The target is a putative peptidoglycan-binding domain-containing protein from Acinetobacter.

Target sequence: MNTISSAVAEELLDTGVNCGINFAKPLLQRALNLLNNQGKAGWPDLAVDGIYGSATLNALKTFLTKRGKEGEKVLVRVLNIMQGQRYIEICERNPTQEQFFYGWIANRIG

Starting minibinder: SLSDKEIRKKLKKLVKKLKKEAKNMGDVFKIVDEYIEENPGDPILKVLIQVVGQGFAYKFLKKQENQ

Predicted starting complex, target first:
Amino acid sequence: MNTISSAVAEELLDTGVNCGINFAKPLLQRALNLLNNQGKAGWPDLAVDGIYGSATLNALKTFLTKRGKEGEKVLVRVLNIMQGQRYIEICERNPTQEQFFYGWIANRIG
Amino acid sequence: SLSDKEIRKKLKKLVKKLKKEAKNMGDVFKIVDEYIEENPGDPILKVLIQVVGQGFAYKFLKKQENQ
């Protein structure tokens, strides 16, 4: 089966990790869509549904094979930027969360 | 590269460690970064570790937003 990591992603979901993972899972699909150069990079746009089937995992494999370690870093940066925008929104609505903001930026963006 | 079974085991261990030990977002980042250092060489695993970490970090963000 060409979906090497599909069972792995499903195991993550099935072990009952409801740790905000429903927010994070679609971000990978959005990032891979942004990185596919309108499909020309070698994988089509994914459904952004948080379900890691063969299409999502094959796209991830294709991207990482094509771009190597540089691509890995770029992908993680895209994911962190998406989450960072949400964190900015939360901090603007609830300033008590600002006590963690510098640390998040320093450790995750960069 | 790691087999699917090996990746599943490593992600399950990470989730258990995060559930037991992470009391805030800083803990999540420290645990995730350490885990990546302990598991070099598989780029798919590294990305999935980051997705798990973002899920746990978001859980702490979401709890604070509701207060």
């Amino acid at each position: 089966m060409n979906t090497i990591s599909s069972a792995v992603a499903e195991e993550l979901l099935d072990t009952g990790v409801n740790c905000g993972i429903n927010f994070a899972k679609p971000l990978l699909q959005r990032a891979l869509n942004l990185l596919n150069n309108q499909g020309k990079a070698g994988w089509p746009d994914l459904a952004v549904d948080g379900i890691y089937g063969s299409a999502t995992l094959n796209a991830l494999k294709t991207f990482l094979t094509k771009r190597g370690k540089e691509g890995e870093k770029v992908l993680v940066r895209v994911l962190n930027i998406m989450q960072g925008q949400r964190y900015i929104e939360i901090c603007e609505r609830n300033p008590t969360q600002e006590q963690f903001f510098y640390g998040w930026i320093a450790n995750r963006i960069g | 590269s790691l087999s699917d079974k090996e990746i599943r085991k490593k992600l399950k261990k990470l989730v258990k460690k995060l559930k037991k030990e992470a009391k805030n977002m800083g803990d999540v980042f420290k645990i995730v970064d350490e885990y990546i250092e302990e598991n070099p060489g598989d780029p798919i695993l590294k990305v999935l570790i980051q997705v798990v970490g973002q899920g746990f970090a978001y859980k702490f963000l979401k709890k604070q937003e509701n207060q």

Every structure and every effect on binding described here comes from calculation, not experiment.

The first design changes the binder's Q to M at position 54, G to P at 55 and Q to K at 64, and is predicted to weaken binding. M54, in helix 3, still touches target Q83 but loses the hydrogen bonds to L79, N80 and Q83. P55 meets target A24, though proline may strain the helix, and K64 trades target Q97 for N94. Any of these could be responsible, and the starting sequence remains the incumbent.

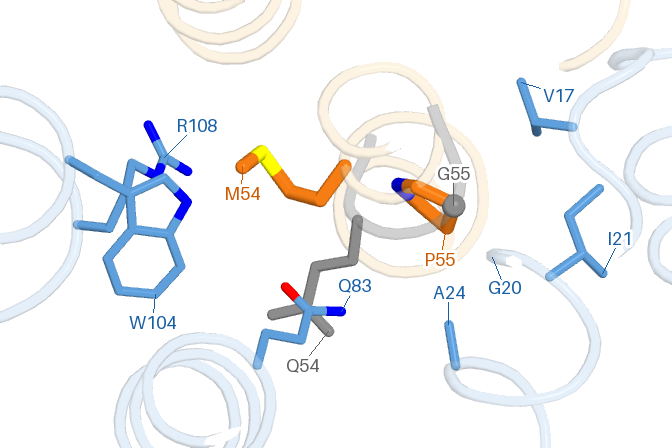
Q to M at 54 and G to P at 55 near target A24 and Q83, with old side chains gray, new ones orange and target residues blue. Only one of the repeated predictions is pictured each time, with dashes for its possible hydrogen bonds; the text counts only contacts that most of the models share.

Replacing K with R at position 46 is favored by the calculation. This helix 3 residue keeps its packing and salt bridge with target E72, while coming close to the like-charged K69. Arginine's broad guanidinium group may engage the glutamate well enough to outweigh that repulsion. R46 joins the incumbent.

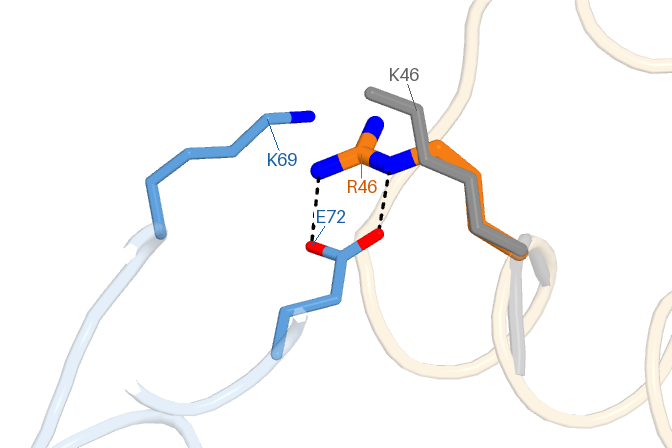
K to R at 46, with target K69 and E72.

With L to K at position 48, the design is less likely to bind, by the model. Leucine rests against target I4 and Y52, whereas lysine only grazes T3, I4 and L57. A charged group probably suits this nonpolar patch poorly, and L48 stays.

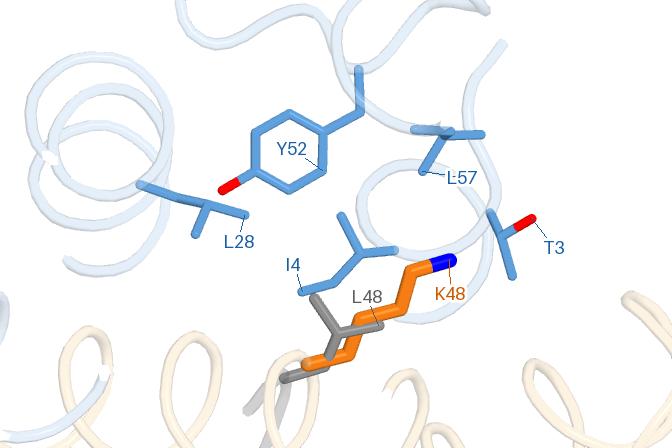
L to K at 48, with target I4, Y52 and L57.

Combining K to E at position 16, A to E at 57 and Y to F at 58 is strongly disfavored. The model finds no reliable placement for the binder, so only the old contacts offer clues. Y58 lies against target C19, G20, F23 and R86, while K16 and A57 hardly reach the target. Glutamate at 57 might bury a charge near target Q83 and Y87, but its effect cannot be separated from the others.

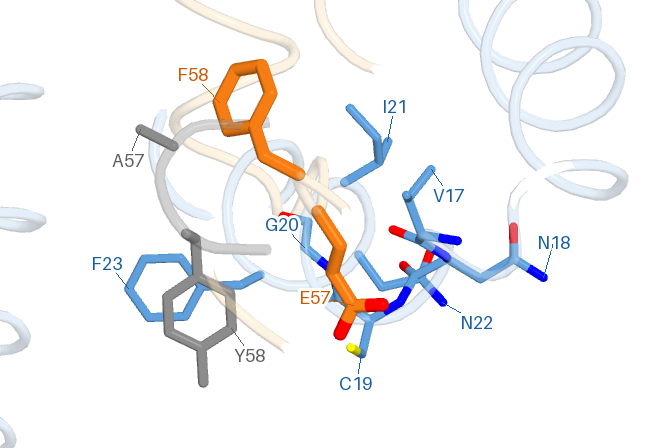
Y to F at 58 and A to E at 57, laid onto the earlier pose beside target C19, G20 and F23.

Changing F to G at position 29, in helix 2, leaves predicted binding about the same. The ring covers target W104 and R108, and glycine scarcely reaches R108. That packing apparently contributes less than its size suggests, although the incumbent keeps F29.

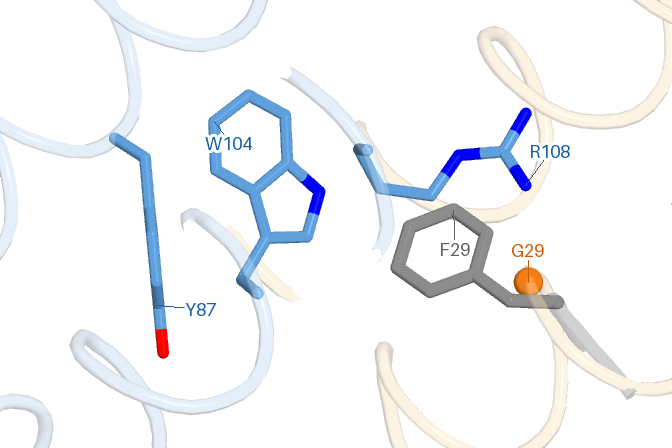
F to G at 29, with target W104 and R108.

A design with I to N at position 44, G to N at 55 and F to S at 56 is expected to bind more weakly. N55 gains a hydrogen bond to the backbone of target F23, but N44 largely lets go of target L60 and K61, and S56 loses target L12. The polar gain plausibly fails to repay the lost hydrophobic packing, and none is kept.

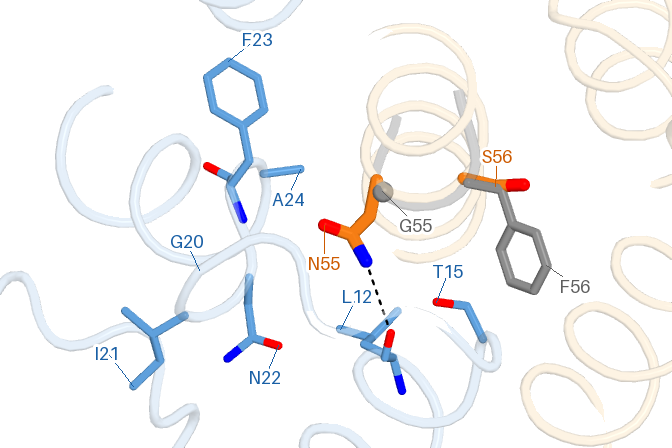
G to N at 55 and F to S at 56, with target L12 and F23.

Together, D to F at position 33, I to N at 44 and V to F at 47 make binding far less likely, by the model. No trustworthy complex emerges. Phenylalanine cannot reproduce the salt bridge from D33 to target R108, N44 again puts a polar group at a packing position, and F47 may overfill the space beside target L60, L64 and L75. The incumbent stands.

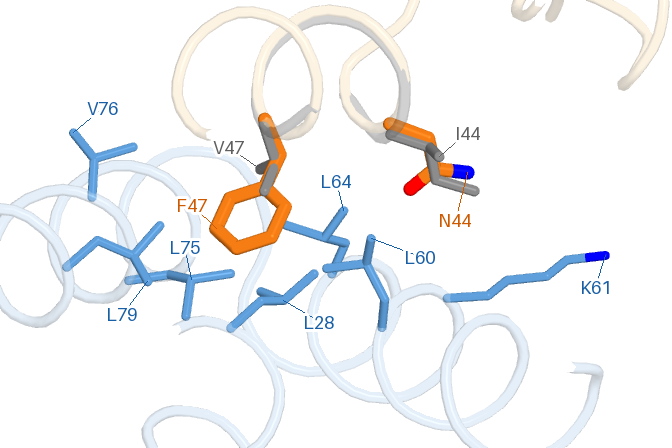
V to F at 47 and I to N at 44, laid onto the earlier pose beside target L60, K61, L64 and L75.

The calculation is indifferent to K to H at position 12, in helix 1. Histidine packs against target E11 and hydrogen-bonds to it, where lysine only brushes it. The added contact brings no clear benefit, perhaps because water competes for the glutamate, so K12 stays.

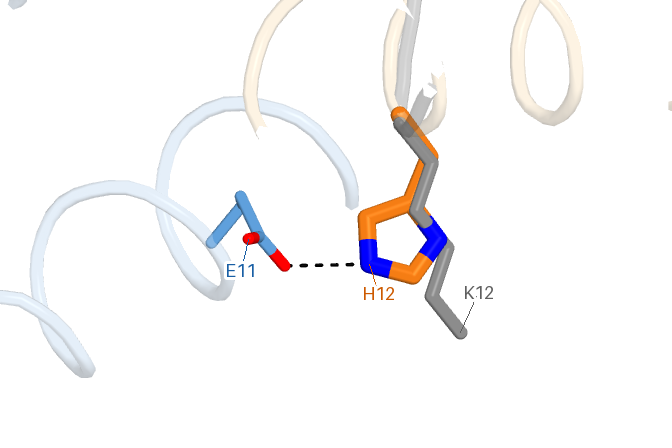
K to H at 12, with target E11.

Making R to E at position 8, Q to L at 64 and E to A at 65 has little net effect on predicted binding. The salt bridges from R8 to target E10 and from E65 to target R86 and R93 disappear. Instead, E8 touches target T3 and A65 target I90, while backbone hydrogen bonds link L64 and A65 to target Q97 and N94. Either those bridges matter little or the new contacts compensate. The incumbent is unchanged.

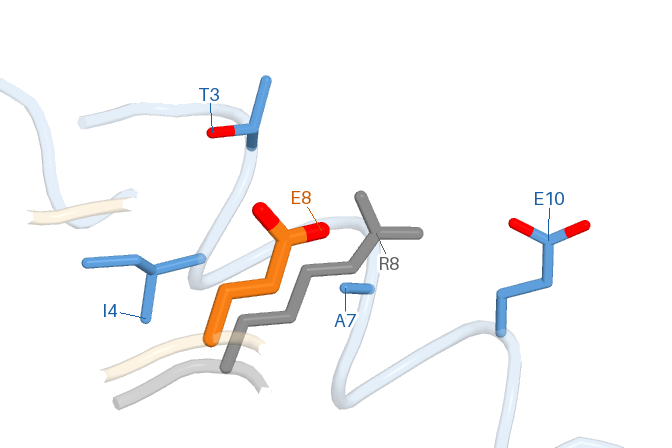
R to E at 8, with target T3, A7 and E10.

The single replacement Q to I at position 54 is predicted to strengthen binding. Isoleucine gives up the hydrogen bonds to target L79 and N80, keeps the backbone bond to Q83, and extends its packing from L79 and Q83 to F23 and A24. This site seems to reward a nonpolar side chain of suitable shape. The earlier methionine reaches only Q83, though its neighboring proline clouds that comparison. I54 is carried forward.

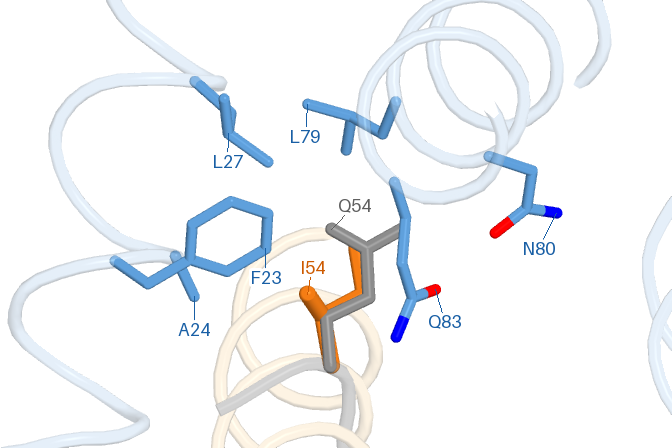
Q to I at 54, with target F23, A24, L79 and Q83.

Going from A to L at position 57 is disfavored by the calculation. Alanine skims target Q83 and Y87, and leucine does no more against Q83, W104 and R108. Meanwhile, binder D4 and R8 lose contacts, so the extra bulk may disturb how the binder sits. A57 is retained.

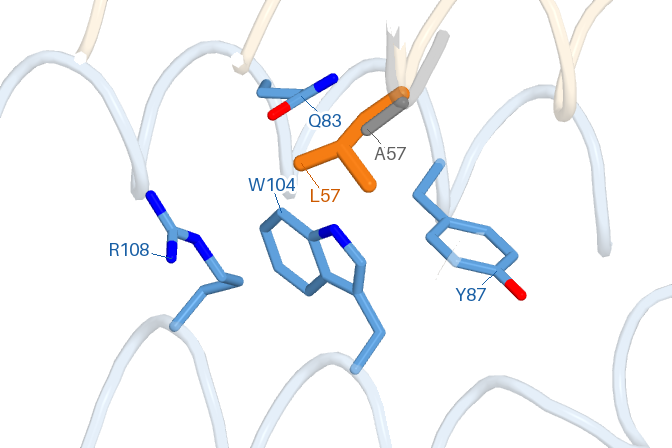
A to L at 57, with target Q83, Y87, W104 and R108.

With V to I at position 47, K to A at 59 and L to M at 61, the design is more likely to bind, by the model. I47 keeps target L60 and L75 and exchanges L64 for L28. A59 settles against target V17, which lysine hardly touches, and M61 adds target Q83 to Y87 and I90. Binder R46 also no longer sits close to target K69. Better nonpolar fit is a reasonable reading, though no single replacement can take the credit. All three enter the incumbent.

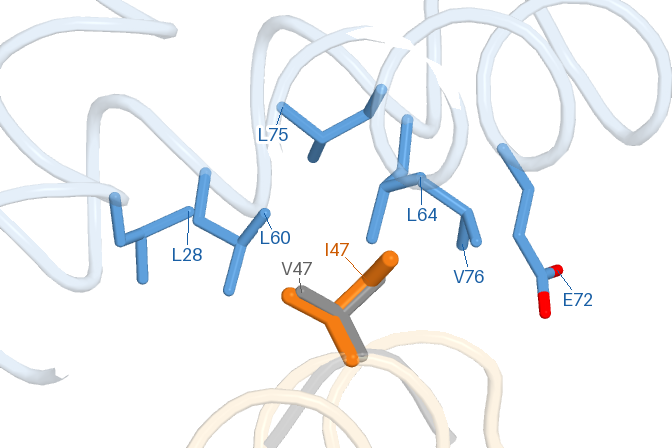
V to I at 47, with target L28, L60, L64 and L75.

Replacing F with M at position 29 makes no clear difference to the calculation. Methionine contacts the same target residues as the ring, W104, N107 and R108. As with glycine, the position looks tolerant, and F29 remains.

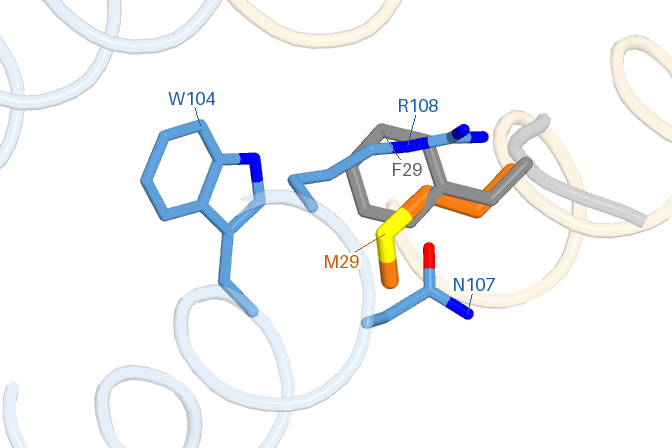
F to M at 29, with target W104, N107 and R108.

After K to A at position 12, predicted binding is essentially unchanged. In this incumbent, lysine forms a salt bridge with target E10, whereas alanine keeps only the contact with A7. The bridge appears dispensable, but removing it gains nothing, so K12 is kept.

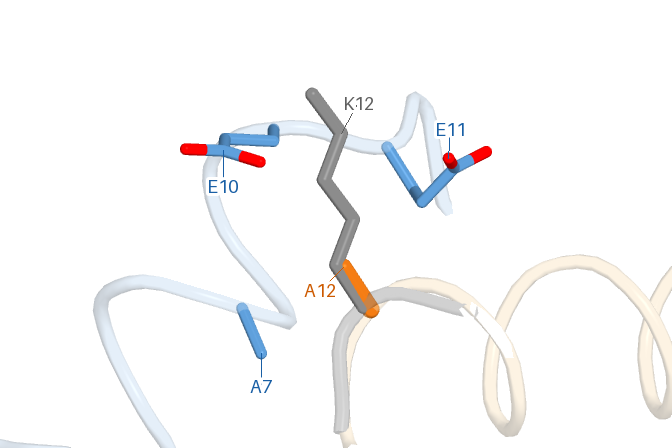
K to A at 12, with target A7, E10 and E11.

A design carrying L to Y at position 11, R to D at 46 and A to V at 59 is predicted to weaken binding greatly. The binder shifts, and these positions lose their respective holds on target I4, E72 and V17. The bridge from binder D33 to target R108 also breaks. Aspartate may repel E72 and tyrosine may crowd I4, but the causes are entangled, and the design is dropped.

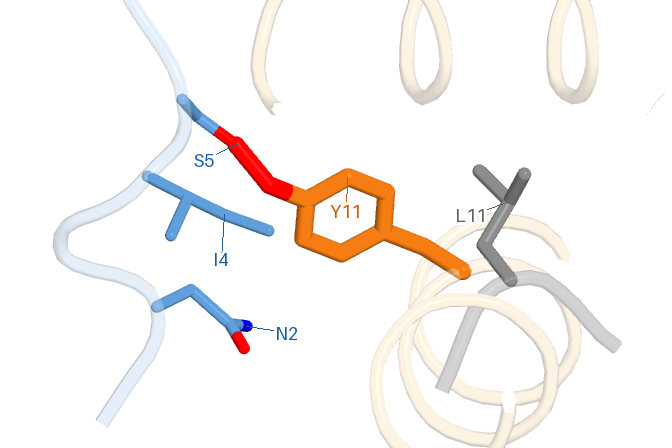
L to Y at 11 near target N2, I4 and S5, with the old binder laid onto the new pose.

On its own, A to F at position 59 is disfavored by the model. The ring lies against target N18 instead of V17, suggesting that it cannot fit where the methyl group sits. A59 stays.

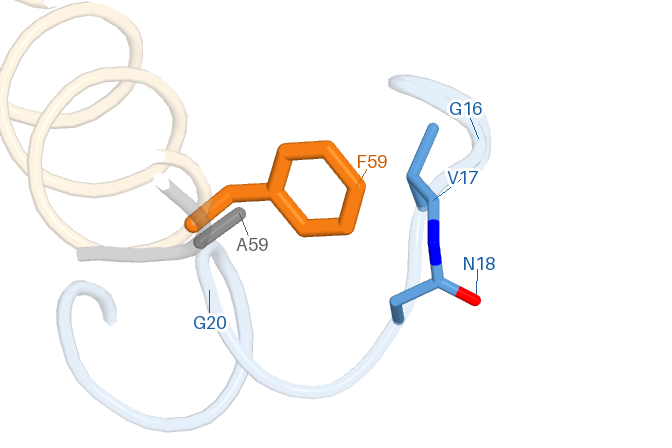
A to F at 59, with target V17 and N18.

The best design carries R46, I47, I54, A59 and M61. The calculation favors it by a large margin over the start and models its interface with confidence.

Final sequence: SLSDKEIRKKLKKLVKKLKKEAKNMGDVFKIVDEYIEENPGDPILRILIQVVGIGFAYAFMKKQENQ

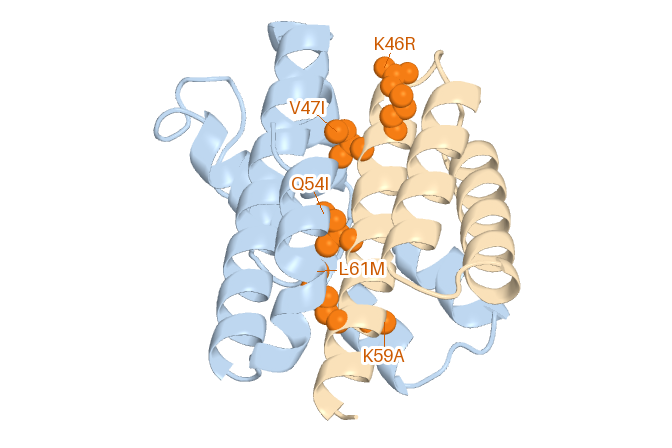
The final complex, with the target pale blue, the binder pale orange and side chains that differ from the start as orange spheres.

The predictions favor a binder whose helix 3 presents closely fitted nonpolar side chains. The clearest evidence supports isoleucine at 54 against target F23, A24 and L79, leucine at 48 against target Y52, and, among charged residues, arginine at 46 beside target E72. I47 among the target's leucines, A59 on target V17 and M61 on target Y87 and I90 are supported as a group. Binder positions 12 and 29 tolerate the replacements tried.

The model argues against lysine at 48 and against bulky side chains at 57 or 59. Less certainly, because they appear only in combinations, it discourages acids at 46 or 57, polar residues at 44 or 56, proline or asparagine at 55, and aromatic rings at 11, 33 or 47.